# Designing a minibinder against a cyclic diguanosine monophosphate-binding protein

The target was a cyclic diguanosine monophosphate-binding protein from Oceanospirillales.

Target sequence: MEDTRRFTRLPVTLNASLVFPDQTIDGEVHDLSLKGALMLCFSAAIPPDWRGHDGMLNLELNDGELALTMLVRIAHVEDHYTGLEFLEMGIDTISHLRRLVELNLGAEDVLQRELGMLWDNRN

Starting binder: GELERREKIIKRGVEEYKKVGEEFLEAMRAAGISEEEVEAAREELKKAAEEFVKAARQPGVTAKEAYVMSVKLMEPLLKGLRAAKQLAAAQ

Backbone model:
């Protein structure tokens, strides 16, 4: 009977790297929330038995001008997609993440209502 | 060029590490850790940052390698911060 409250998930395309002691896996984050991310891993799929392992996630924002670094845990793996749980990050990182989610969510809601369209705001 | 980009990465890594380091020390105080132990932790953080800078500046270290080093530097600090926050919450 665990808490199942969900955080708003923001569809994104952000360059990212997962850093483990022995290797770094590059990819793109395709879903982002305040609690976690869904990452497409480019060069190798994360083995499913790595579920529960910790690593470091690095996200690039603003065309590489800003990088966010987080302690994460592998929550699930499906093919080259890996679900990541955020375990810890600094206050500045939380602030940037919140700003990203809140700003994009607000803009998306306004555009949807004003245009009356069912399609998303993809660029 | 490459050395300039590496230096930017090193400086940003140290800056972030120090900021999160202060968060960790504050969390230790909130958990009731003595000032003596907080100061010892500060010295360990200082040593780790100095070791990172020395390693990242070795001949042949690329900007990408220095960047990966900076991410690895953050891992034990973030684990420590998480633990200190959990302890503070338990009182």
């Amino acid at each position: 009977m665990e808490d199942t409250r969900r955080f708003t998930r923001l569809p994104v395309t952000l360059n990212a790297s997962l850093v483990f002691p022995d290797q770094t896996i590059d990819g793109e984050v395709h879903d982002l929330s305040l609690k976690g991310a869904l990452m497409l891993c480019f060069s190798a799929a994360i083995p499913p038995d790595w579920r529960g392992h910790d690593g470091m996630l690095n996200l690039e924002l603003n065309d590489g001008e800003l990088a966010l670094t987080m302690l994460v845990r592998i929550a699930h793996v499906e093919d080259h997609y890996t679900g990541l749980e955020f375990l810890e990050m600094g206050i500045d990182t939380i602030s940037h993440l919140r700003r990203l989610v809140e700003l994009n969510l607000g803009a998306e809601d306004v555009l949807q209502r004003e245009l009356g369209m069912l399609w998303d705001n993809r660029n | 060029g490459e050395l300039e980009r590496r230096e930017k990465i090193i400086k940003r890594g140290v800056e972030e590490y120090k900021k999160v380091g202060e968060e960790f020390l504050e969390a230790m105080r909130a958990a009731g850790i003595s000032e003596e132990e907080v100061e010892a932790a500060r010295e360990e953080l200082k040593k780790a940052a100095e070791e990172f800078v020395k390693a990242a500046r070795q001949p042949g270290v690329t900007a990408k390698e220095a960047y990966v080093m900076s991410v690895k530097l953050m891992e034990p600090l973030l684990k420590g911060l998480r633990a200190a926050k959990q302890l503070a919450a338990a009182q």

All structures and binding effects described here were predicted by computation, not measured.

## The third helix and the target's strands

In round 1, lysine 72 to arginine and glutamate 75 to phenylalanine were predicted to strengthen the interface, and both were kept. In the binder's third helix, Glu75 had touched only target Met56, whereas the ring also reached Pro21, Asp54, Gly55 and Leu71, plausibly suiting this largely nonpolar patch. Arg72 added a hydrogen bond to the target's Phe20 backbone, so either edit could have helped.

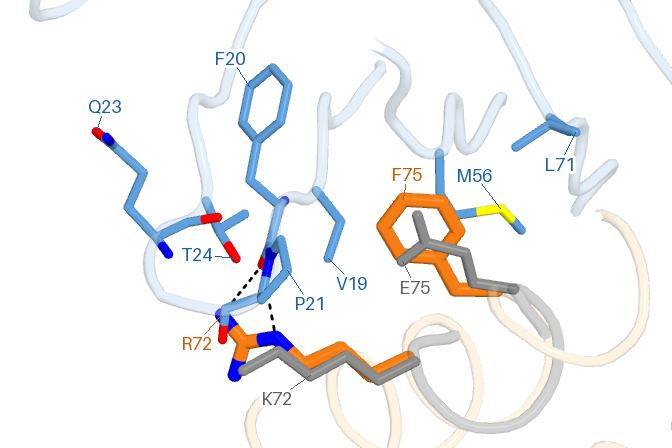
Lysine 72 to arginine and glutamate 75 to phenylalanine near target Phe20, Pro21 and Met56, with old side chains gray, new ones orange and target residues blue. The close-ups each come from a single predicted structure, whose polar contacts are dashed; the text goes by what most predictions agree on, which may be fewer bonds.

Applied to the best design so far, valine 71 to methionine and lysine 85 to methionine disfavored predicted binding in round 2 and were dropped. Met71 reached further, to target Leu57 and Thr69, but Met85 gave up a salt bridge to target Glu88, which may have outweighed the extra packing.

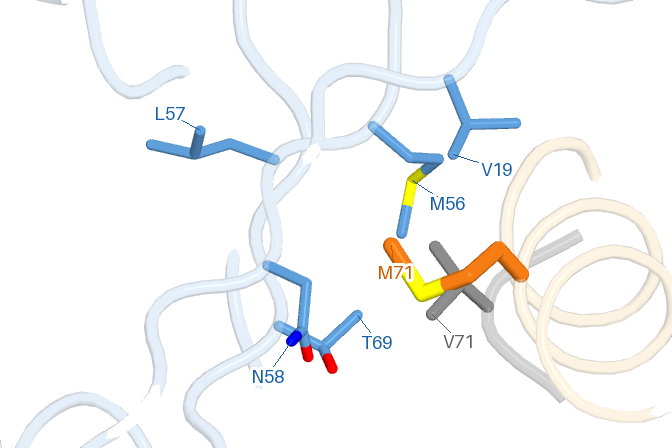
Valine 71 to methionine among target Val19, Met56, Leu57, Asn58 and Thr69.

With lysine 64 to histidine, phenylalanine 75 to threonine and leucine 81 to asparagine, round 3 came out far weaker in predicted binding. His64 lost the salt bridge to target Asp26, and Thr75 retained only Met56. Asn81's new hydrogen bond to target Glu88 apparently could not compensate.

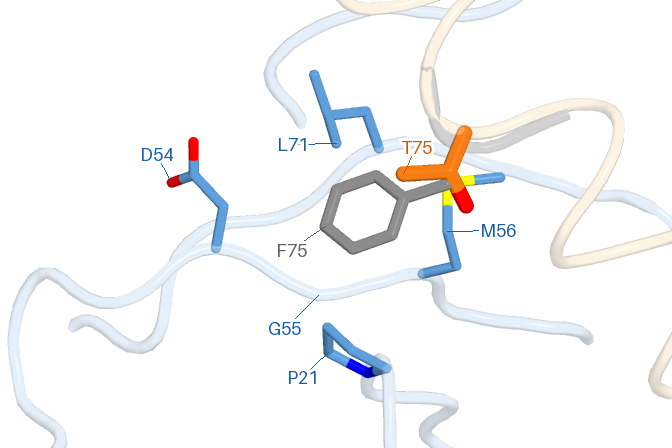
Phenylalanine 75 to threonine beside target Pro21, Met56 and Leu71.

The prediction for round 4, tyrosine 67 to isoleucine and arginine 82 to isoleucine, was much worse. Ile67 could not make the tyrosine's hydrogen bond to target Asn58, a possible cause. Ile82 still rested against target Leu87 and Glu88 and removed a positive charge near Arg73, with no net benefit.

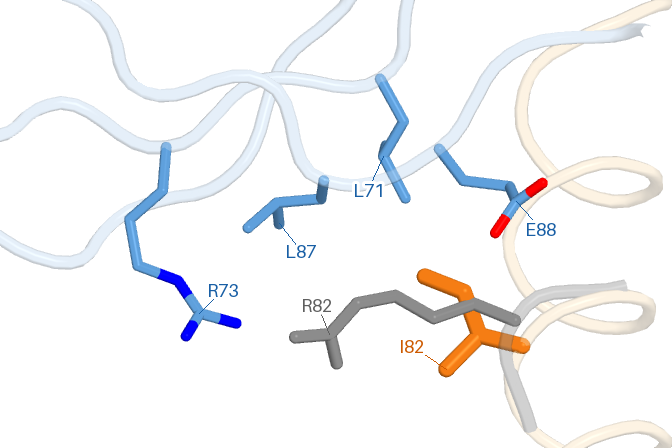
Arginine 82 to isoleucine near target Arg73, Leu87 and Glu88.

## The first helix and the neighborhood of target Met89

Under arginine 12 to glutamine and glutamate 23 to asparagine, the modelled interface became far weaker in round 5. These first-helix positions lost their hydrogen bonds to the backbone of target Glu65 and Ile91, respectively. The shorter replacements probably lacked the reach.

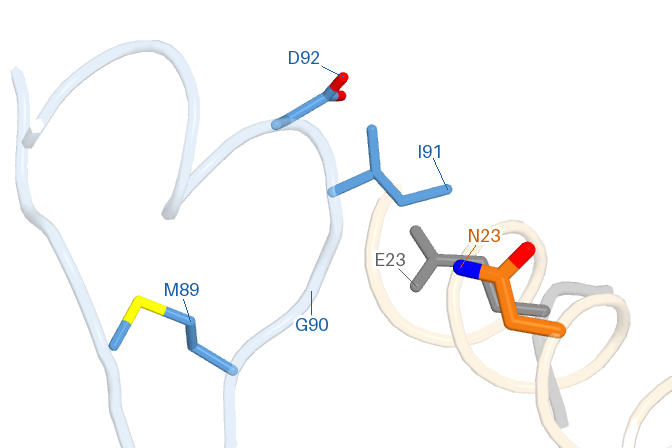
Glutamate 23 to asparagine beside target Gly90 and Ile91.

In round 6, glutamate 16 to aspartate and leucine 81 to arginine strongly disfavored predicted binding. Glu16 had only grazed target Thr69 and Thr93, while Leu81 had leaned on Glu88. The edited binder had no reliable placement, so contacts could not explain the loss.

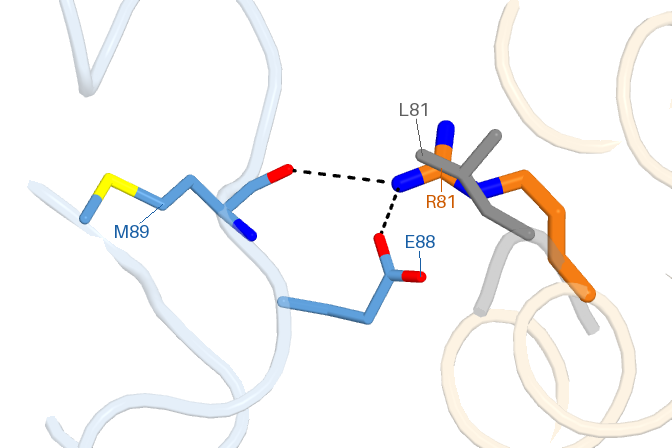
Leucine 81 to arginine near target Glu88 and Met89.

With lysine 19 to glutamate, phenylalanine 75 to leucine and leucine 78 to phenylalanine, computed binding in round 7 fell far below the best design so far. Glu19 replaced a salt bridge to target Asp92 with a likely repulsion. Leu75 lost target Asp54 and Leu71, and Phe78 exchanged Met70 for Glu88.

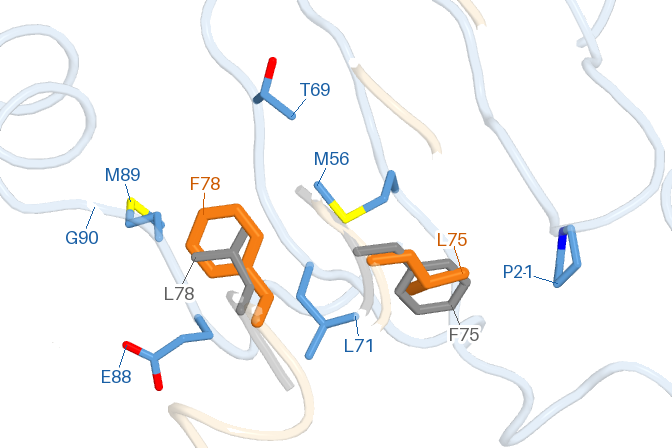
Leucine 78 to phenylalanine and phenylalanine 75 to leucine near target Pro21, Met56, Leu71 and Met89.

## Positions around the interface and within it

In a word, the prediction for round 8's lysine 18 to methionine, phenylalanine 52 to tyrosine and leucine 87 to lysine was better, and all three were carried forward. None of these binder positions touched the target steadily, before or after. Small contact shifts elsewhere did not explain the gain.

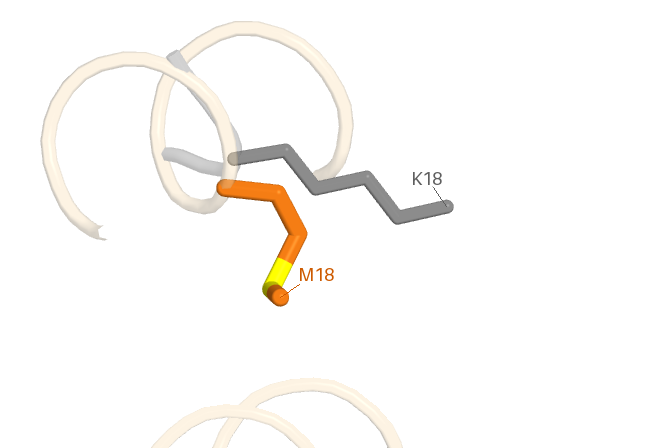
Lysine 18 to methionine, with no target residue close enough to draw.

Under glutamate 23 to isoleucine, valine 71 to isoleucine and lysine 85 to arginine, the predicted interface weakened greatly in round 9. Ile71 added packing on target Asn58 and Thr69, and Arg85 kept the Glu88 salt bridge. Suspicion therefore fell on Ile23, whose nonpolar side chain could not hydrogen-bond to the target's Ile91 backbone.

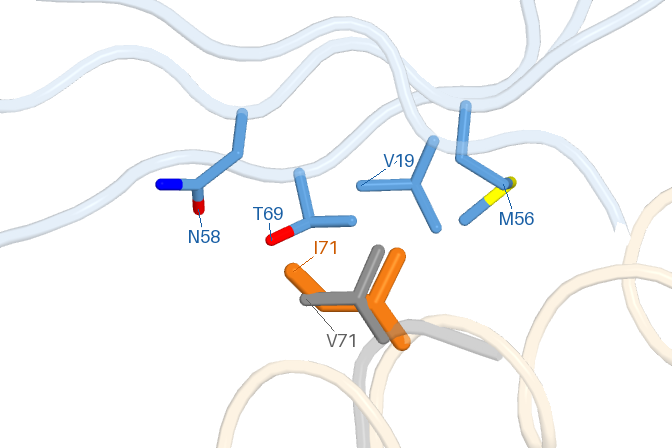
Valine 71 to isoleucine among target Val19, Met56, Asn58 and Thr69.

## The patch around target Leu71

Round 10 applied leucine 78 to lysine and arginine 82 to methionine, which heavily disfavored computed binding and left no dependable model of the complex. Leu78 had nestled against target Met56, Met70, Leu71 and Met89, and Arg82 against Leu87 and Glu88. Burying a charge in the leucine's greasy site would probably be costly.

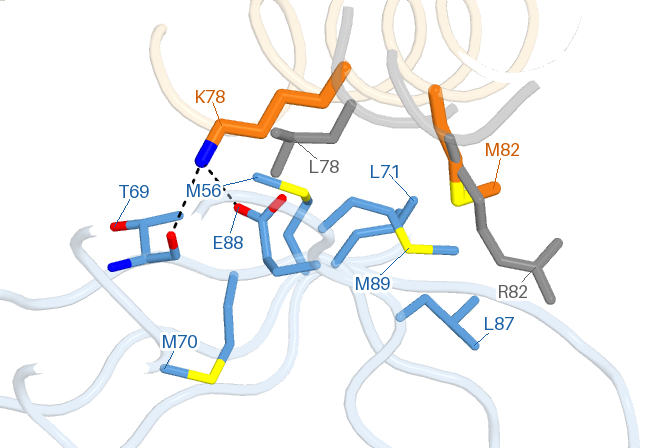
Leucine 78 to lysine and arginine 82 to methionine near target Met56, Leu71, Leu87 and Glu88.

With lysine 19 to asparagine and leucine 78 to histidine, predicted binding came out weaker in round 11. Neutral Asn19 lost the salt bridge to target Asp92. His78 kept most of the leucine's neighbors but lost target Met70, and its polar ring may have suited them less well.

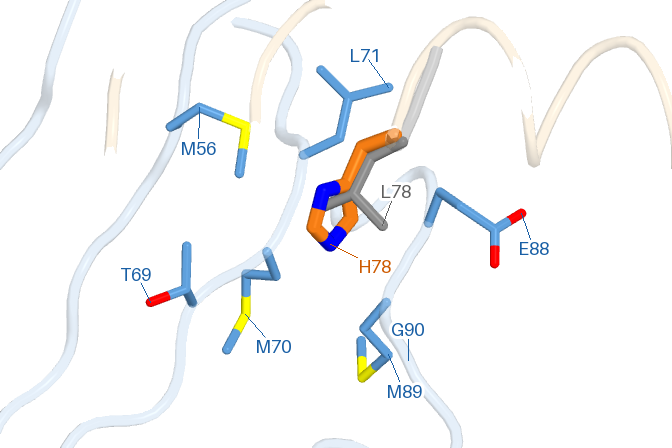
Leucine 78 to histidine among target Met56, Met70, Leu71 and Met89.

For round 12's leucine 78 to arginine, lysine 79 to asparagine and arginine 82 to phenylalanine, the computed verdict was far worse. The binder shifted position. Arg78 left the hydrophobic patch to hydrogen-bond with target Thr69, Asn79 traded a salt bridge with Asp54 for contact with Asp92, and Phe82 landed on Leu66 and His96. The original arrangement may have needed a nonpolar residue at 78.

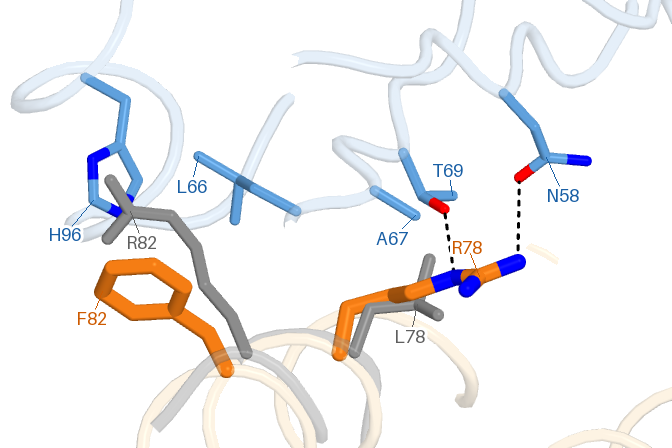
Leucine 78 to arginine and arginine 82 to phenylalanine near target Leu66, Thr69 and His96, with the old binder laid onto the new pose.

## The backbone at target Ile91

Under glutamate 23 to arginine and lysine 79 to alanine, round 13 gave a much weaker predicted interface. Arg23 still touched target Ile91 but lost its backbone hydrogen bond and the Gly90 contact. Ala79 gave up the salt bridge to target Asp54 and scarcely reached Leu71.

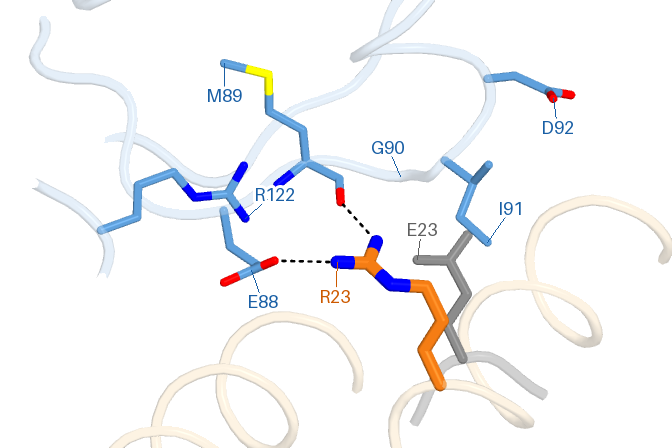
Glutamate 23 to arginine near target Gly90, Ile91 and Asp92.

In round 14, glutamate 16 to phenylalanine and glutamate 23 to lysine sharply disfavored modelled binding, and the binder could not be placed with confidence. Glu23 had probably accepted its hydrogen bond from the backbone NH of target Ile91, something a lysine side chain cannot do. Phe16's share was unknown.

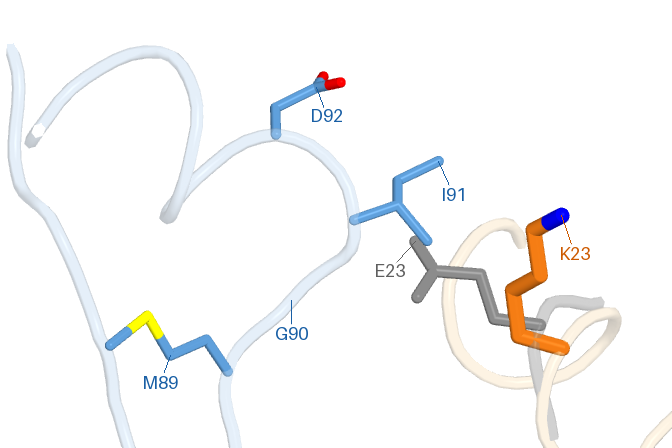
Glutamate 23 to lysine beside target Gly90 and Ile91.

With glutamate 23 to glutamine and phenylalanine 75 to isoleucine, round 15 fell short of the best design so far in predicted binding. Gln23 lost target Gly90 but preserved the Ile91 hydrogen bond, perhaps explaining why the loss was milder than with other replacements there. Ile75 retained only target Pro21 and Met56.

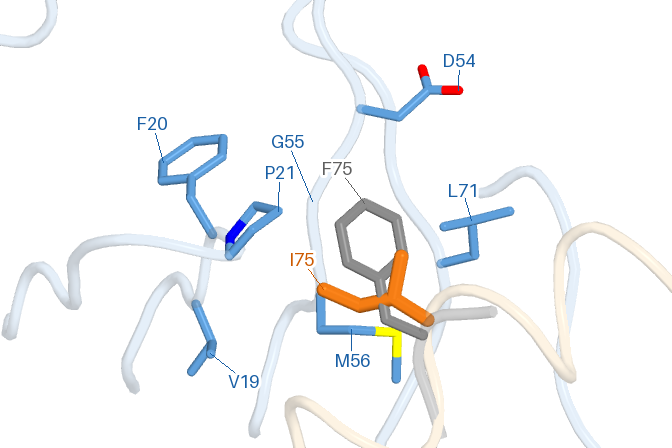
Phenylalanine 75 to isoleucine near target Pro21, Met56 and Leu71.

## The strand surface at target Asn58 and Met56

Round 16's tyrosine 67 to glutamate and arginine 72 to lysine could be summed up as better in the prediction, and both were kept. Glu67 preserved the hydrogen bond to target Asn58, despite the like charge of nearby Glu60. Lys72 lost hydrogen bonds to target Phe20 and Thr24 but kept the one to Pro21. The gain may have been indirect, since binder Arg12 and Lys64 acquired hydrogen bonds to target Gly64 and Ser17, respectively.

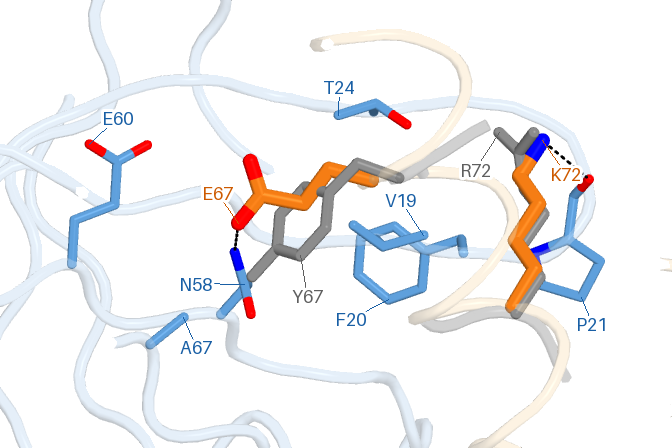
Arginine 72 to lysine and tyrosine 67 to glutamate near target Phe20, Pro21, Thr24, Asn58 and Glu60.

Under phenylalanine 75 to tyrosine and leucine 81 to histidine, the predicted interface became neither stronger nor weaker, so round 17 was not adopted. Tyr75 hydrogen-bonded to target Asp54 but lost Pro21 and Gly55, while His81 exchanged packing on Glu88 for a hydrogen bond. Polar gains seemingly balanced lost packing.

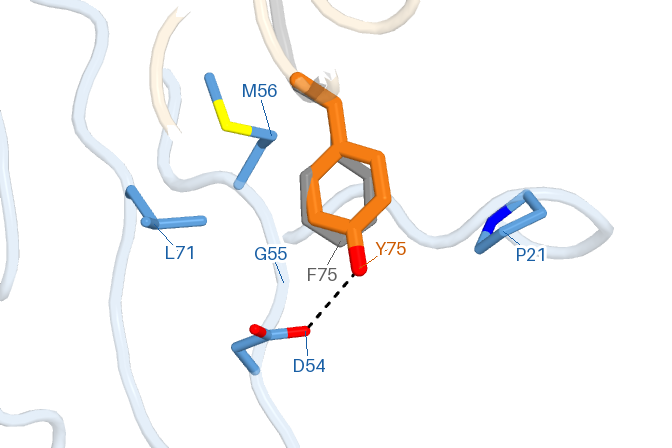
Phenylalanine 75 to tyrosine near target Asp54, Met56 and Leu71.

In round 18, glutamate 16 to glutamine and phenylalanine 75 to tyrosine were neutral for predicted binding and were set aside. Gln16 only brushed target Thr69 and Thr93, as glutamate had. Tyr75 repeated its trade, suggesting that either ring served.

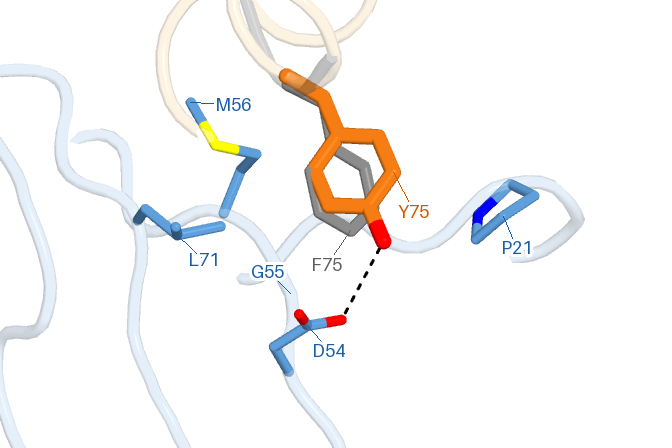
Phenylalanine 75 to tyrosine beside target Pro21, Asp54 and Gly55.

With glutamate 16 to arginine and phenylalanine 75 to alanine, computed binding in round 19 about equalled the best design so far, which was retained. Ala75 touched only target Met56, but Arg16 gained hydrogen bonds to target Thr69 and the Ala67 backbone. These may have offset the missing ring, which was evidently not indispensable.

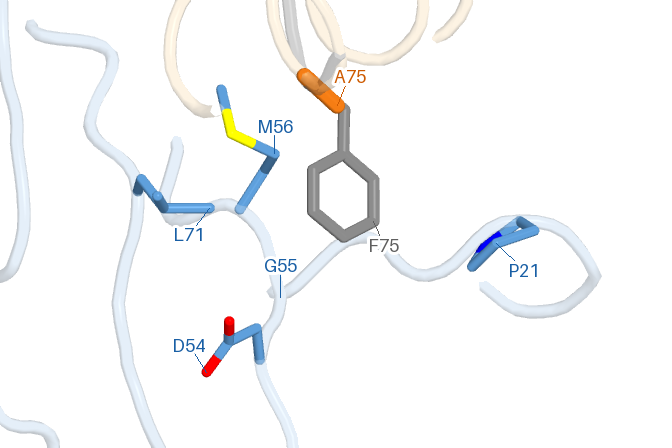
Phenylalanine 75 to alanine near target Pro21, Met56 and Leu71.

## What the target wants from a binder

The best design overall came from round 16. It carried Met18, Tyr52, Glu67, Phe75 and Lys87, had a confidently modelled interface, and was predicted to bind far better than the starting binder.

Final binder: GELERREKIIKRGVEEYMKVGEEFLEAMRAAGISEEEVEAAREELKKAAEEYVKAARQPGVTAKEAEVMSVKLMFPLLKGLRAAKQKAAAQ

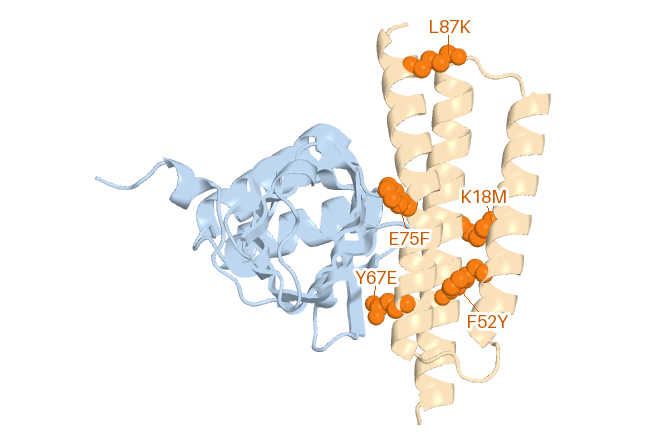
The whole final complex, with the target pale blue, the binder pale orange and side chains that differ from the start as orange spheres.

Because edits always came in groups, each position's role was inferred. The predictions favored a nonpolar center, with binder Leu78 against target Met56, Met70, Leu71 and Met89, and Val71 against Val19 and Met56. An aromatic ring at 75 extended it, although alanine was tolerated alongside Arg16.

Around that center, they favored hydrogen bonds from binder Glu23 to the target's Ile91 backbone, glutamate or tyrosine at 67 to Asn58, Arg12 to the Gly64 and Glu65 backbone, and Lys72 to the Pro21 backbone. Binder Lys19, Lys64 and Lys85 supplied positive partners for target Asp92, Asp26 and Glu88, respectively.

The predictions argued against designs that put charge or a ring at 78, replaced Glu23 or Arg82, made 67 nonpolar, or broke those three salt bridges. Extra packing at 71 did not rescue designs that gave up polar contacts elsewhere.